# Substitutions in an antibody Fv against an Acinetobacter YodC family protein

The target was a YodC family protein from Acinetobacter: MSDFEEGDVVYLKSGGPKMTITEIRDARNSCCEWFDQHDELKRGSFKNSTLTKINPRMSNGPNSGSSLNSGGMPTFNL

The starting Fv, numbered sequentially along each chain, was: VH: QVQLVQSGAEVKKPGASVKVSCKASGYTFTDYNIHWVRQAPGQGLEWMGYIYPLRGEAKYNEKFKGKATMTSDTSASTAYMELSSLRSDDTAVYYCARYSFSEDEEEYWGQGTTVTVSS VL: DIVMTQSPSTLSASVGDRVTITCKASQSITNFLAWYQQKPGKAPKLLISDATNLASGVPSRFSGSGSGTEFTLTISSLQPDDFATYFCQQHFGRPYTFGQGTKLEIK

Computed backbone of the complex, before any changes:
């Protein structure tokens, strides 16, 4: 079941630019718009199962790999 | 097997309203939007809008705002389109469809409902 | 609204002919284009999705090409069953507009 709505900011789970959902086509499919690296507007259709509201690069930020080997709790930028 | 079965033909006078039904079977009704398309006699096809049953949300072609109201009854797996303040140029065949937007999904259309508006 | 313009409006051809129908969009729609066949008294039938993808059960003599603003439906060898009206429809943005149609008449 999809919890996505028109206007949501999403990413492909594999990465890539942030996108805006412009249409919920059905429970499994959405259309998104985004700007490519040349600031050109792009539009595409995506399976909802490939989308996430959480920026995958945030989950891989500088602190996500911090080690407890340094003698303490890792510090995260929240 | 997926089917969309529409209500029967209607003859109405100007000023009346009509409510066309589209009963879906063979799939989970809330998983897909139901689109409405009209065709006036001897004319092309016009996309009117859709209902998204999961959220009860309709999106309309601006041309038909105020004319058409699209709703659904999830317990009956049925989409409805009501046309208000009928005029003779509302005479058309009205189709419902479960559109396919990808190659891995089938598309299904209702048989059409003829609405005739005459005095 | 995105305007879809088909050409020709009417086409007469013989069995065995190669037939081409063109659809132009008033702005880029990428590949969000479908082709439909409609016979008198029947609902439209999907032939091609996403500009090029043949729908299930559609004969391989039908093909679609194009992207952006110009799209083509081709019937490689016309059969008697292909007498119909053909429509393109864009699914790029609401309202999902159709072309005005091309009536294919078999000589």
């Amino acid at each position: 079941m999809s919890d996505f709505e028109e206007g949501d900011v999403v990413y492909l789970k594999s990465g890539g630019p942030k996108m805006t959902i412009t249409e919920i086509r059905d429970a499994r499919n959405s259309c998104c718009e985004w700007f490519d690296q040349h600031d050109e507007l792009k539009r595409g259709s995506f399976k909802n199962s490939t989308l996430t509201k959480i920026n995958p690069r945030m989950s891989n930020g500088p602190n996500s790999g911090s080690s407890l080997n340094s003698g303490g709790m890792p510090t995260f930028n929240l | 097997q997926v089917q969309l079965v529409q209500s029967g033909a209607e003859v109405k006078k100007p000023g009346a309203s009509v409510k066309v039904s589209c009963k879906a079977s063979g799939y989970t009704f809330t998983d897909y939007n139901i689109h409405w398309v009209r065709q006036a006699p001897g004319q092309g096809l016009e996309w009117m809008g859709y209902i998204y049953p999961l959220r009860g949300e309709a999106k309309y072609n601006e041309k038909f705002k105020g004319k058409a109201t699209m709703t659904s009854d999830t317990s009956a797996s049925t989409a409805y389109m009501e046309l208000s303040s009928l005029r003779s140029d509302d005479t058309a065949v009205y189709y419902c469809a479960r559109y396919s937007f990808s190659e891995d999904e089938e598309e299904y259309w209702g048989q059409g409902t003829t609405v005739t508006v005459s005095s | 609204d995105i305007v879809m313009t088909q050409s020709p409006s009417t086409l007469s051809a013989s069995v065995g002919d190669r037939v081409t129908i063109t659809c132009k969009a008033s702005q880029s729609i990428t590949n969000f284009l479908a082709w439909y066949q409609q016979k008198p008294g029947k609902a439209p039938k999907l032939l091609i999705s996403d500009a090029t993808n043949l729908a299930s059960g559609v004969p391989s003599r039908f093909s679609g090409s194009g992207s952006g603003t110009e799209f083509t439906l081709t019937i490689s060898s016309l059969q008697p069953d292909d007498f119909a009206t053909y429509f393109c429809q864009q699914h790029f943005g609401r309202p999902y507009t159709f072309g005005q149609g091309t009536k294919l008449e078999i000589k």

Every structure and binding verdict here is a prediction drawn from a modeled interface, not a measurement.

## 1. Heavy-chain Ser102→Gly

Heavy-chain Ser102→Gly was predicted to be neutral for binding. This CDR-H3 serine only grazed target Lys47, and glycine made no steady contact, so there was apparently little to lose. The starting design remained the parent, the best design so far and the base for the next candidate.

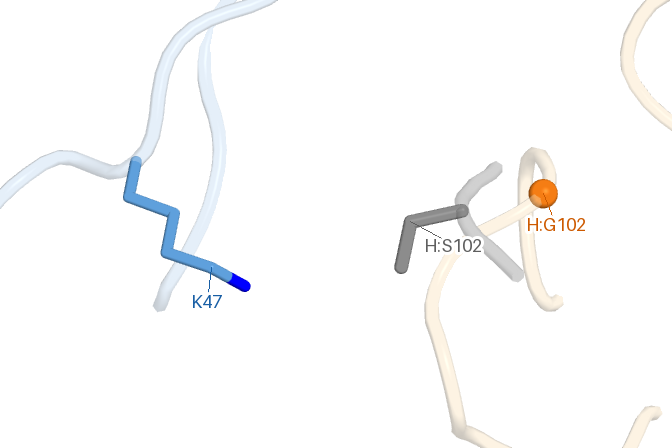
Heavy-chain Ser102→Gly with target Lys47, showing the old side chain in gray, the new residue in orange and the target in blue. Each close-up shows one of several predicted models, with close polar atoms joined by dashes; some don't hold up in repeat predictions, and the text doesn't count them.

## 2. Heavy-chain Asn33→Gln and light-chain Arg94→Tyr

Let's talk about heavy-chain Asn33→Gln with light-chain Arg94→Tyr. The pair hurt predicted binding and was dropped. In the parent, Asn33 in CDR-H1 hydrogen-bonded to the backbone of target Ile24 and Arg25, while Arg94 in CDR-L3 formed salt bridges with target Glu6 and Glu23.

The candidate could not be placed reliably on the target, leaving its contacts unknown. Glutamine's extra length or the loss of arginine's charge could have been responsible.

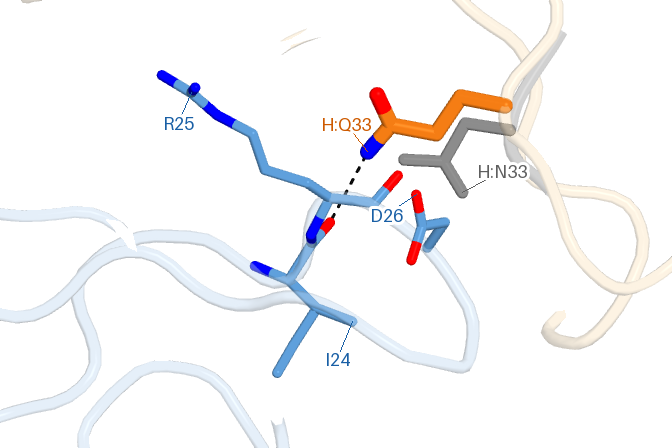
Heavy-chain Asn33→Gln with target Ile24, Arg25 and Asp26.

## 3. Heavy-chain Phe101→Gln

The model said heavy-chain Phe101→Gln left the interface about as strong as before, and the parent stayed. The CDR-H3 phenylalanine lay against target Arg25; glutamine kept that contact and also reached Asp26 and Asn29. This polar patch did not seem to require an aromatic ring.

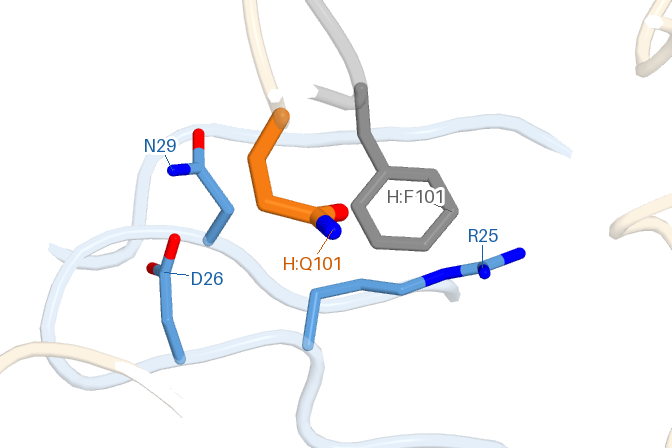
Heavy-chain Phe101→Gln with target Arg25, Asp26 and Asn29.

## 4. Heavy-chain Tyr52→Ala and light-chain Gly93→Ser

For the variant with heavy-chain Tyr52→Ala and light-chain Gly93→Ser, predicted binding strength persisted. Alanine gave up the CDR-H2 tyrosine's packing against target Ile24, and heavy-chain Asn33 lost its hydrogen bond to that residue. In CDR-L3, serine brushed target Arg43 just as glycine had. The Ile24 contacts therefore looked dispensable, but neither substitution was kept.

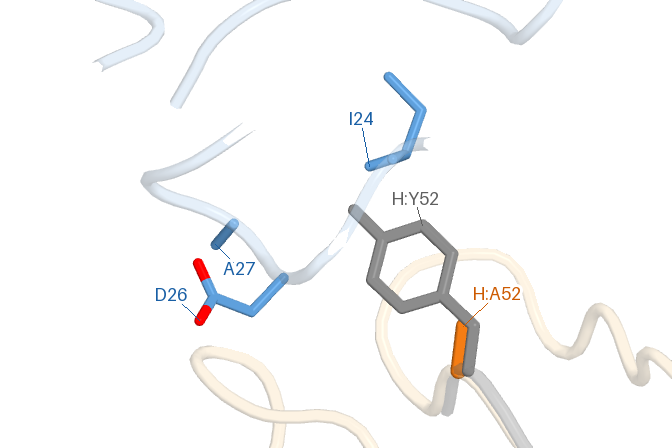
Heavy-chain Tyr52→Ala with target Ile24, Asp26 and Ala27.

## 5. Light-chain His91→Glu and Arg94→His

The way I read the prediction, light-chain His91→Glu with Arg94→His was a non-event for binding, and the parent stood. Position 91 bonded to target Arg25 through its own backbone, which glutamate preserved. His94 traded both of arginine's salt bridges for a hydrogen bond to target Glu23, and heavy-chain Tyr50 lost its hold on that glutamate. A new negative charge near target Arg25 may have offset these losses, though no salt bridge appeared there.

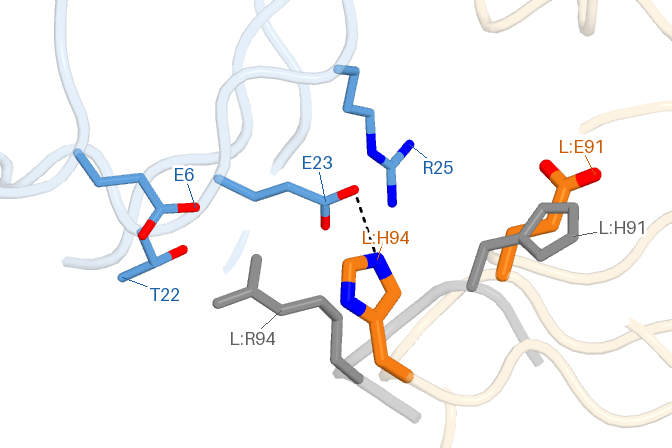
Light-chain His91→Glu and Arg94→His with target Glu6, Thr22, Glu23 and Arg25.

## 6. Light-chain Tyr96→Lys

Light-chain Tyr96→Lys was neutral for predicted binding and was not kept. The CDR-L3 tyrosine's hydrogen bond to target Glu23 became a salt bridge, but lysine also brought positive charge close to target Arg25. Attraction and repulsion plausibly canceled.

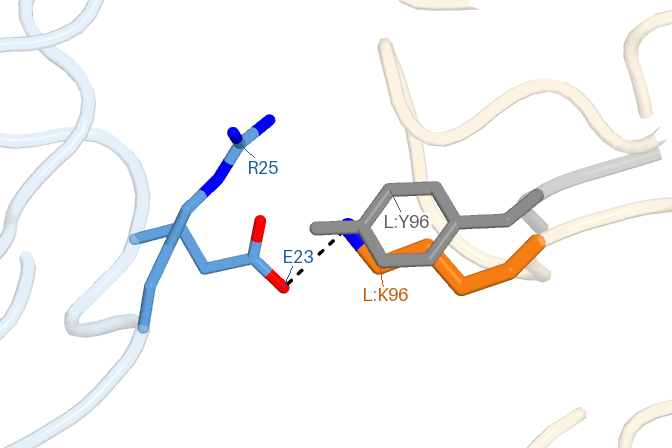
Light-chain Tyr96→Lys with target Glu23 and Arg25.

## 7. Heavy-chain Asp31→Thr and Glu105→Asp

Consider heavy-chain Asp31→Thr with Glu105→Asp. They made no real difference to predicted binding, so the parent stayed. Thr31 still rested against target Ala27 and kept the backbone-to-backbone hydrogen bond, which needs no particular side chain. In CDR-H3, Asp105 reproduced both glutamate's salt bridge with target Arg28 and its proximity to the like-charged Asp26.

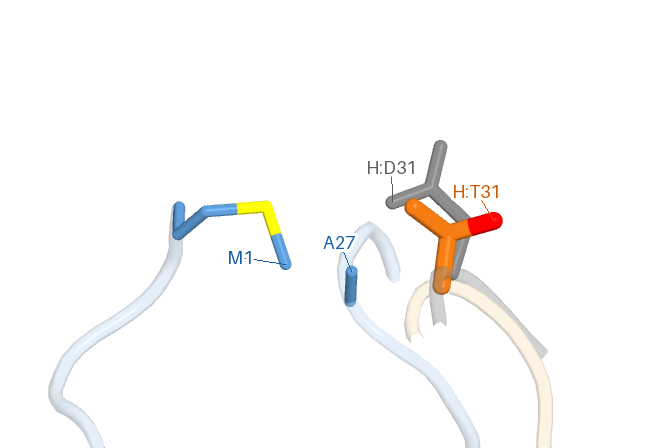
Heavy-chain Asp31→Thr with target Met1 and Ala27.

## 8. Heavy-chain Tyr32→Phe and Lys59→His

According to the model, heavy-chain Tyr32→Phe with Lys59→His strengthened the interface, and this candidate became the parent. In CDR-H1, Phe32 still packed against target Asp26 but, lacking the hydroxyl, lost the hydrogen bond to Arg28. In CDR-H2, His59 only skimmed target Glu6, where lysine had made a salt bridge.

Meanwhile, heavy-chain Asp104 gained a salt bridge with target Arg28. Removing the hydroxyl may have freed that arginine for a charged partner, but neither substitution was tested alone.

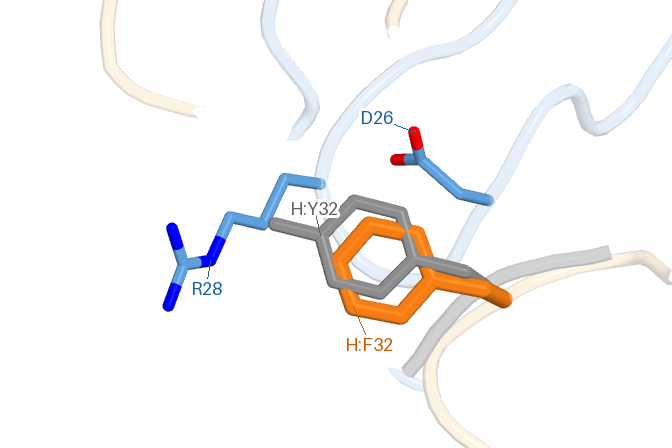
Heavy-chain Tyr32→Phe with target Asp26 and Arg28.

## 9. Heavy-chain Asp104→Tyr and light-chain Phe92→Ala

With heavy-chain Asp104→Tyr and light-chain Phe92→Ala, predicted binding strength shrank, and both were discarded. Uncharged Tyr104 lost the salt bridge to target Arg28 and merely grazed Lys47. In CDR-L3, Ala92 lost phenylalanine's packing and backbone hydrogen bond with target Arg43. Each substitution loosened contact with a target arginine, so either could explain the decline.

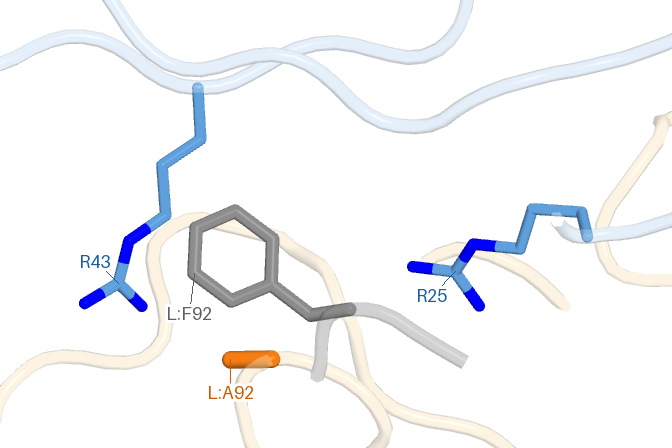
Light-chain Phe92→Ala with target Arg25 and Arg43.

## 10. Heavy-chain Ser102→Asp and light-chain His91→Asn

As I see it, heavy-chain Ser102→Asp with light-chain His91→Asn was a gain for predicted binding, and both were carried forward. Serine had only brushed target Asn29 and Lys47, whereas Asp102 formed salt bridges with Arg28 and Lys47. Heavy-chain Glu105 also no longer sat near target Asp26. Light-chain Asn91 kept the backbone hydrogen bond to target Arg25. Better charge pairing is a plausible explanation, although the credit belongs to the pair.

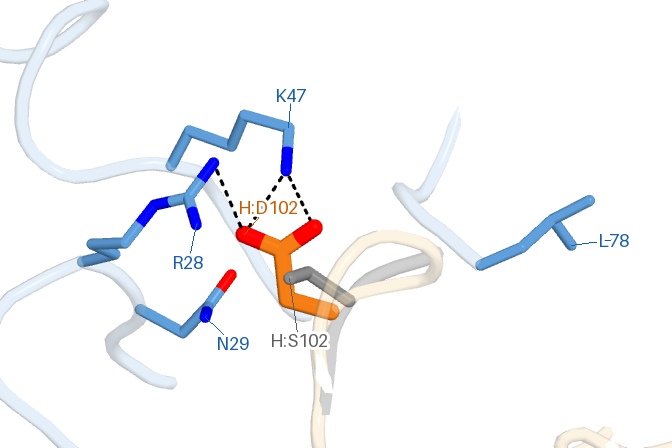
Heavy-chain Ser102→Asp with target Arg28, Asn29, Lys47 and Leu78.

## 11. Light-chain Gly93→Ala and Arg94→His

Light-chain Gly93→Ala with Arg94→His was strongly unfavorable for predicted binding, and the parent stayed. Ala93 lost a faint contact with target Arg43. His94 again replaced the salt bridges to target Glu6 and Glu23 with a hydrogen bond to Glu23, which also lost its bond to heavy-chain Tyr50 and its packing with light-chain Tyr96.

The same histidine was tolerated in candidate 5, as was serine at 93 in candidate 4. The different parent or the absence of light-chain Glu91 may have mattered, but the contacts did not fully explain so large a drop.

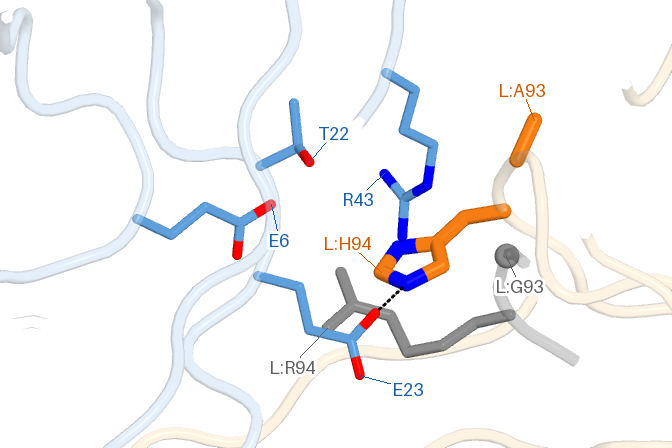
Light-chain Gly93→Ala and Arg94→His with target Glu6, Thr22, Glu23 and Arg43.

## 12. Heavy-chain Ser100→Lys

Let's turn to heavy-chain Ser100→Lys. It helped predicted binding and joined the parent. Neither residue at this CDR-H3 position made steady contact with the target, so the effect was presumably indirect. Target Lys47 switched its salt bridge from heavy-chain Asp102 to Glu103, Asp102 settled against target Asn29, and heavy-chain Glu105 again approached target Asp26. These mixed changes did not clearly account for the gain.

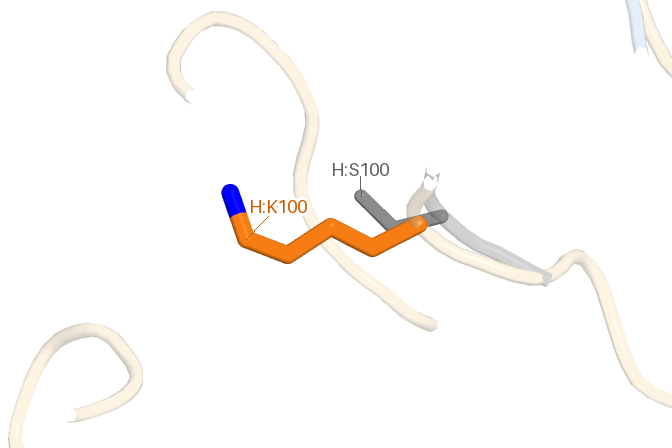
Heavy-chain Ser100→Lys, with no target residue close enough to be drawn.

## 13. Heavy-chain Glu105→Tyr and light-chain Tyr96→Asn

The model said heavy-chain Glu105→Tyr with light-chain Tyr96→Asn greatly weakened the interface, and neither was kept. Tyr105 removed the like-charge pairing with target Asp26 but lost a hydrogen bond to Asn29. The shorter Asn96 lost tyrosine's hydrogen bond and packing with target Glu23. Light-chain Arg94 also lost its salt bridge there, bonding instead to the backbone of target Thr22. Unraveling the network around Glu23 probably contributed.

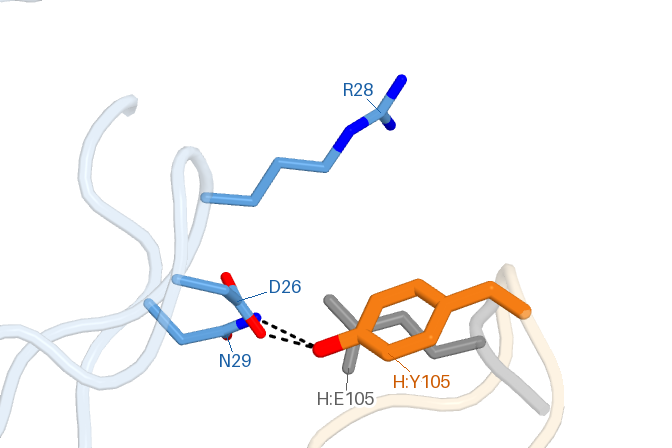
Heavy-chain Glu105→Tyr with target Asp26, Arg28 and Asn29.

## 14. Heavy-chain Phe101→Tyr and Glu105→Asn

For the heavy-chain Phe101→Tyr and Glu105→Asn variant, predicted binding strength fell, leaving the parent in place. Tyr101 lay against target Arg25 and Asn29 as phenylalanine had, but Asn105 lost the hydrogen bond to Asn29. Heavy-chain Asp102 reclaimed target Lys47 from Glu103 and came close to the like-charged target Asp26. The lost bond or this rearrangement may have been costly, though the added hydroxyl could not be ruled out.

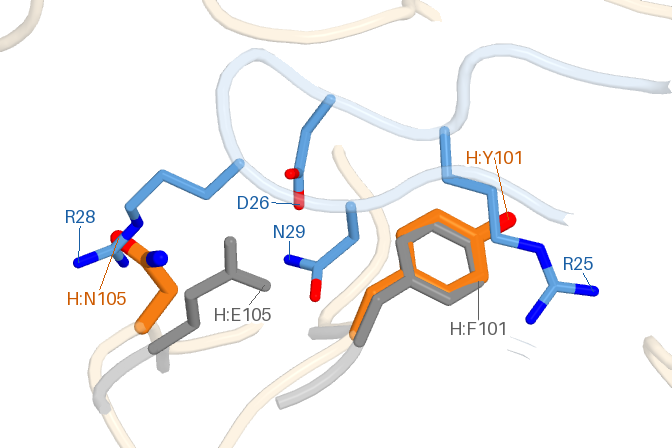
Heavy-chain Phe101→Tyr and Glu105→Asn with target Arg25, Asp26, Arg28 and Asn29.

## 15. Light-chain Asn91→Asp

To my eye, light-chain Asn91→Asp was a non-event for predicted binding, and it was not adopted. Aspartate kept the backbone hydrogen bond to target Arg25 and added a salt bridge with it. The cost of stripping water from the charges may have absorbed the benefit.

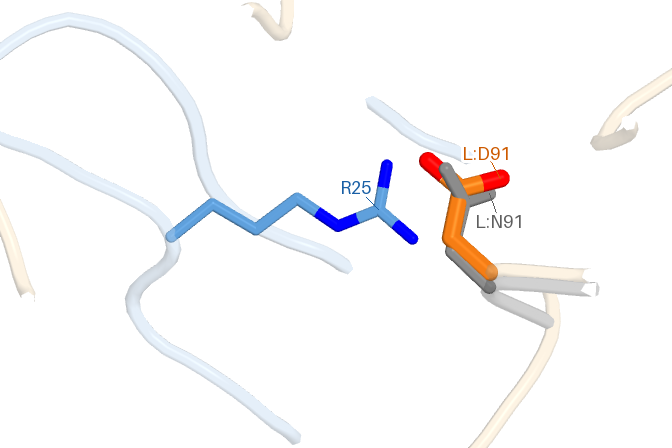
Light-chain Asn91→Asp with target Arg25.

## What this target wants from a binder

The best design was candidate 12, predicted to bind far better than the start. It carried heavy-chain Tyr32→Phe, Lys59→His, Ser100→Lys and Ser102→Asp, plus light-chain His91→Asn.

Its sequence was: VH: QVQLVQSGAEVKKPGASVKVSCKASGYTFTDFNIHWVRQAPGQGLEWMGYIYPLRGEAHYNEKFKGKATMTSDTSASTAYMELSSLRSDDTAVYYCARYKFDEDEEEYWGQGTTVTVSS VL: DIVMTQSPSTLSASVGDRVTITCKASQSITNFLAWYQQKPGKAPKLLISDATNLASGVPSRFSGSGSGTEFTLTISSLQPDDFATYFCQQNFGRPYTFGQGTKLEIK

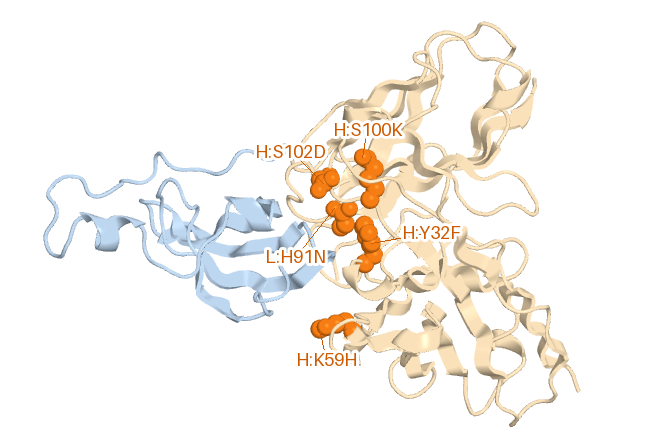
The final complex, with the target in pale blue, the Fv in pale orange and the substituted side chains as orange spheres.

The predictions favored a binder that follows the target's charges. On the acidic side, light-chain Arg94 paired with target Glu6 and Glu23, while heavy-chain Tyr50 and light-chain Tyr96 hydrogen-bonded to Glu23. Near target Arg28, Asn29 and Lys47, they favored acidic side chains at heavy-chain 102 to 105, with lysine at 100 apparently helping indirectly. Aromatic rings supplied packing: heavy-chain Phe32 against target Asp26, and light-chain Phe92 against target Arg43. Heavy-chain Asn33 held the target's backbone at Ile24 and Arg25.

Heavy-chain 31 and light-chain 91, which bonded through their backbones, tolerated other side chains, as did heavy-chain 52 and 101. The predictions disfavored candidates that removed the acid at heavy-chain 104 or 105, or shrank light-chain 92 or 96, and replacing light-chain Arg94 was risky, although all these warnings came from paired substitutions. An extra salt bridge alone did not guarantee a predicted gain.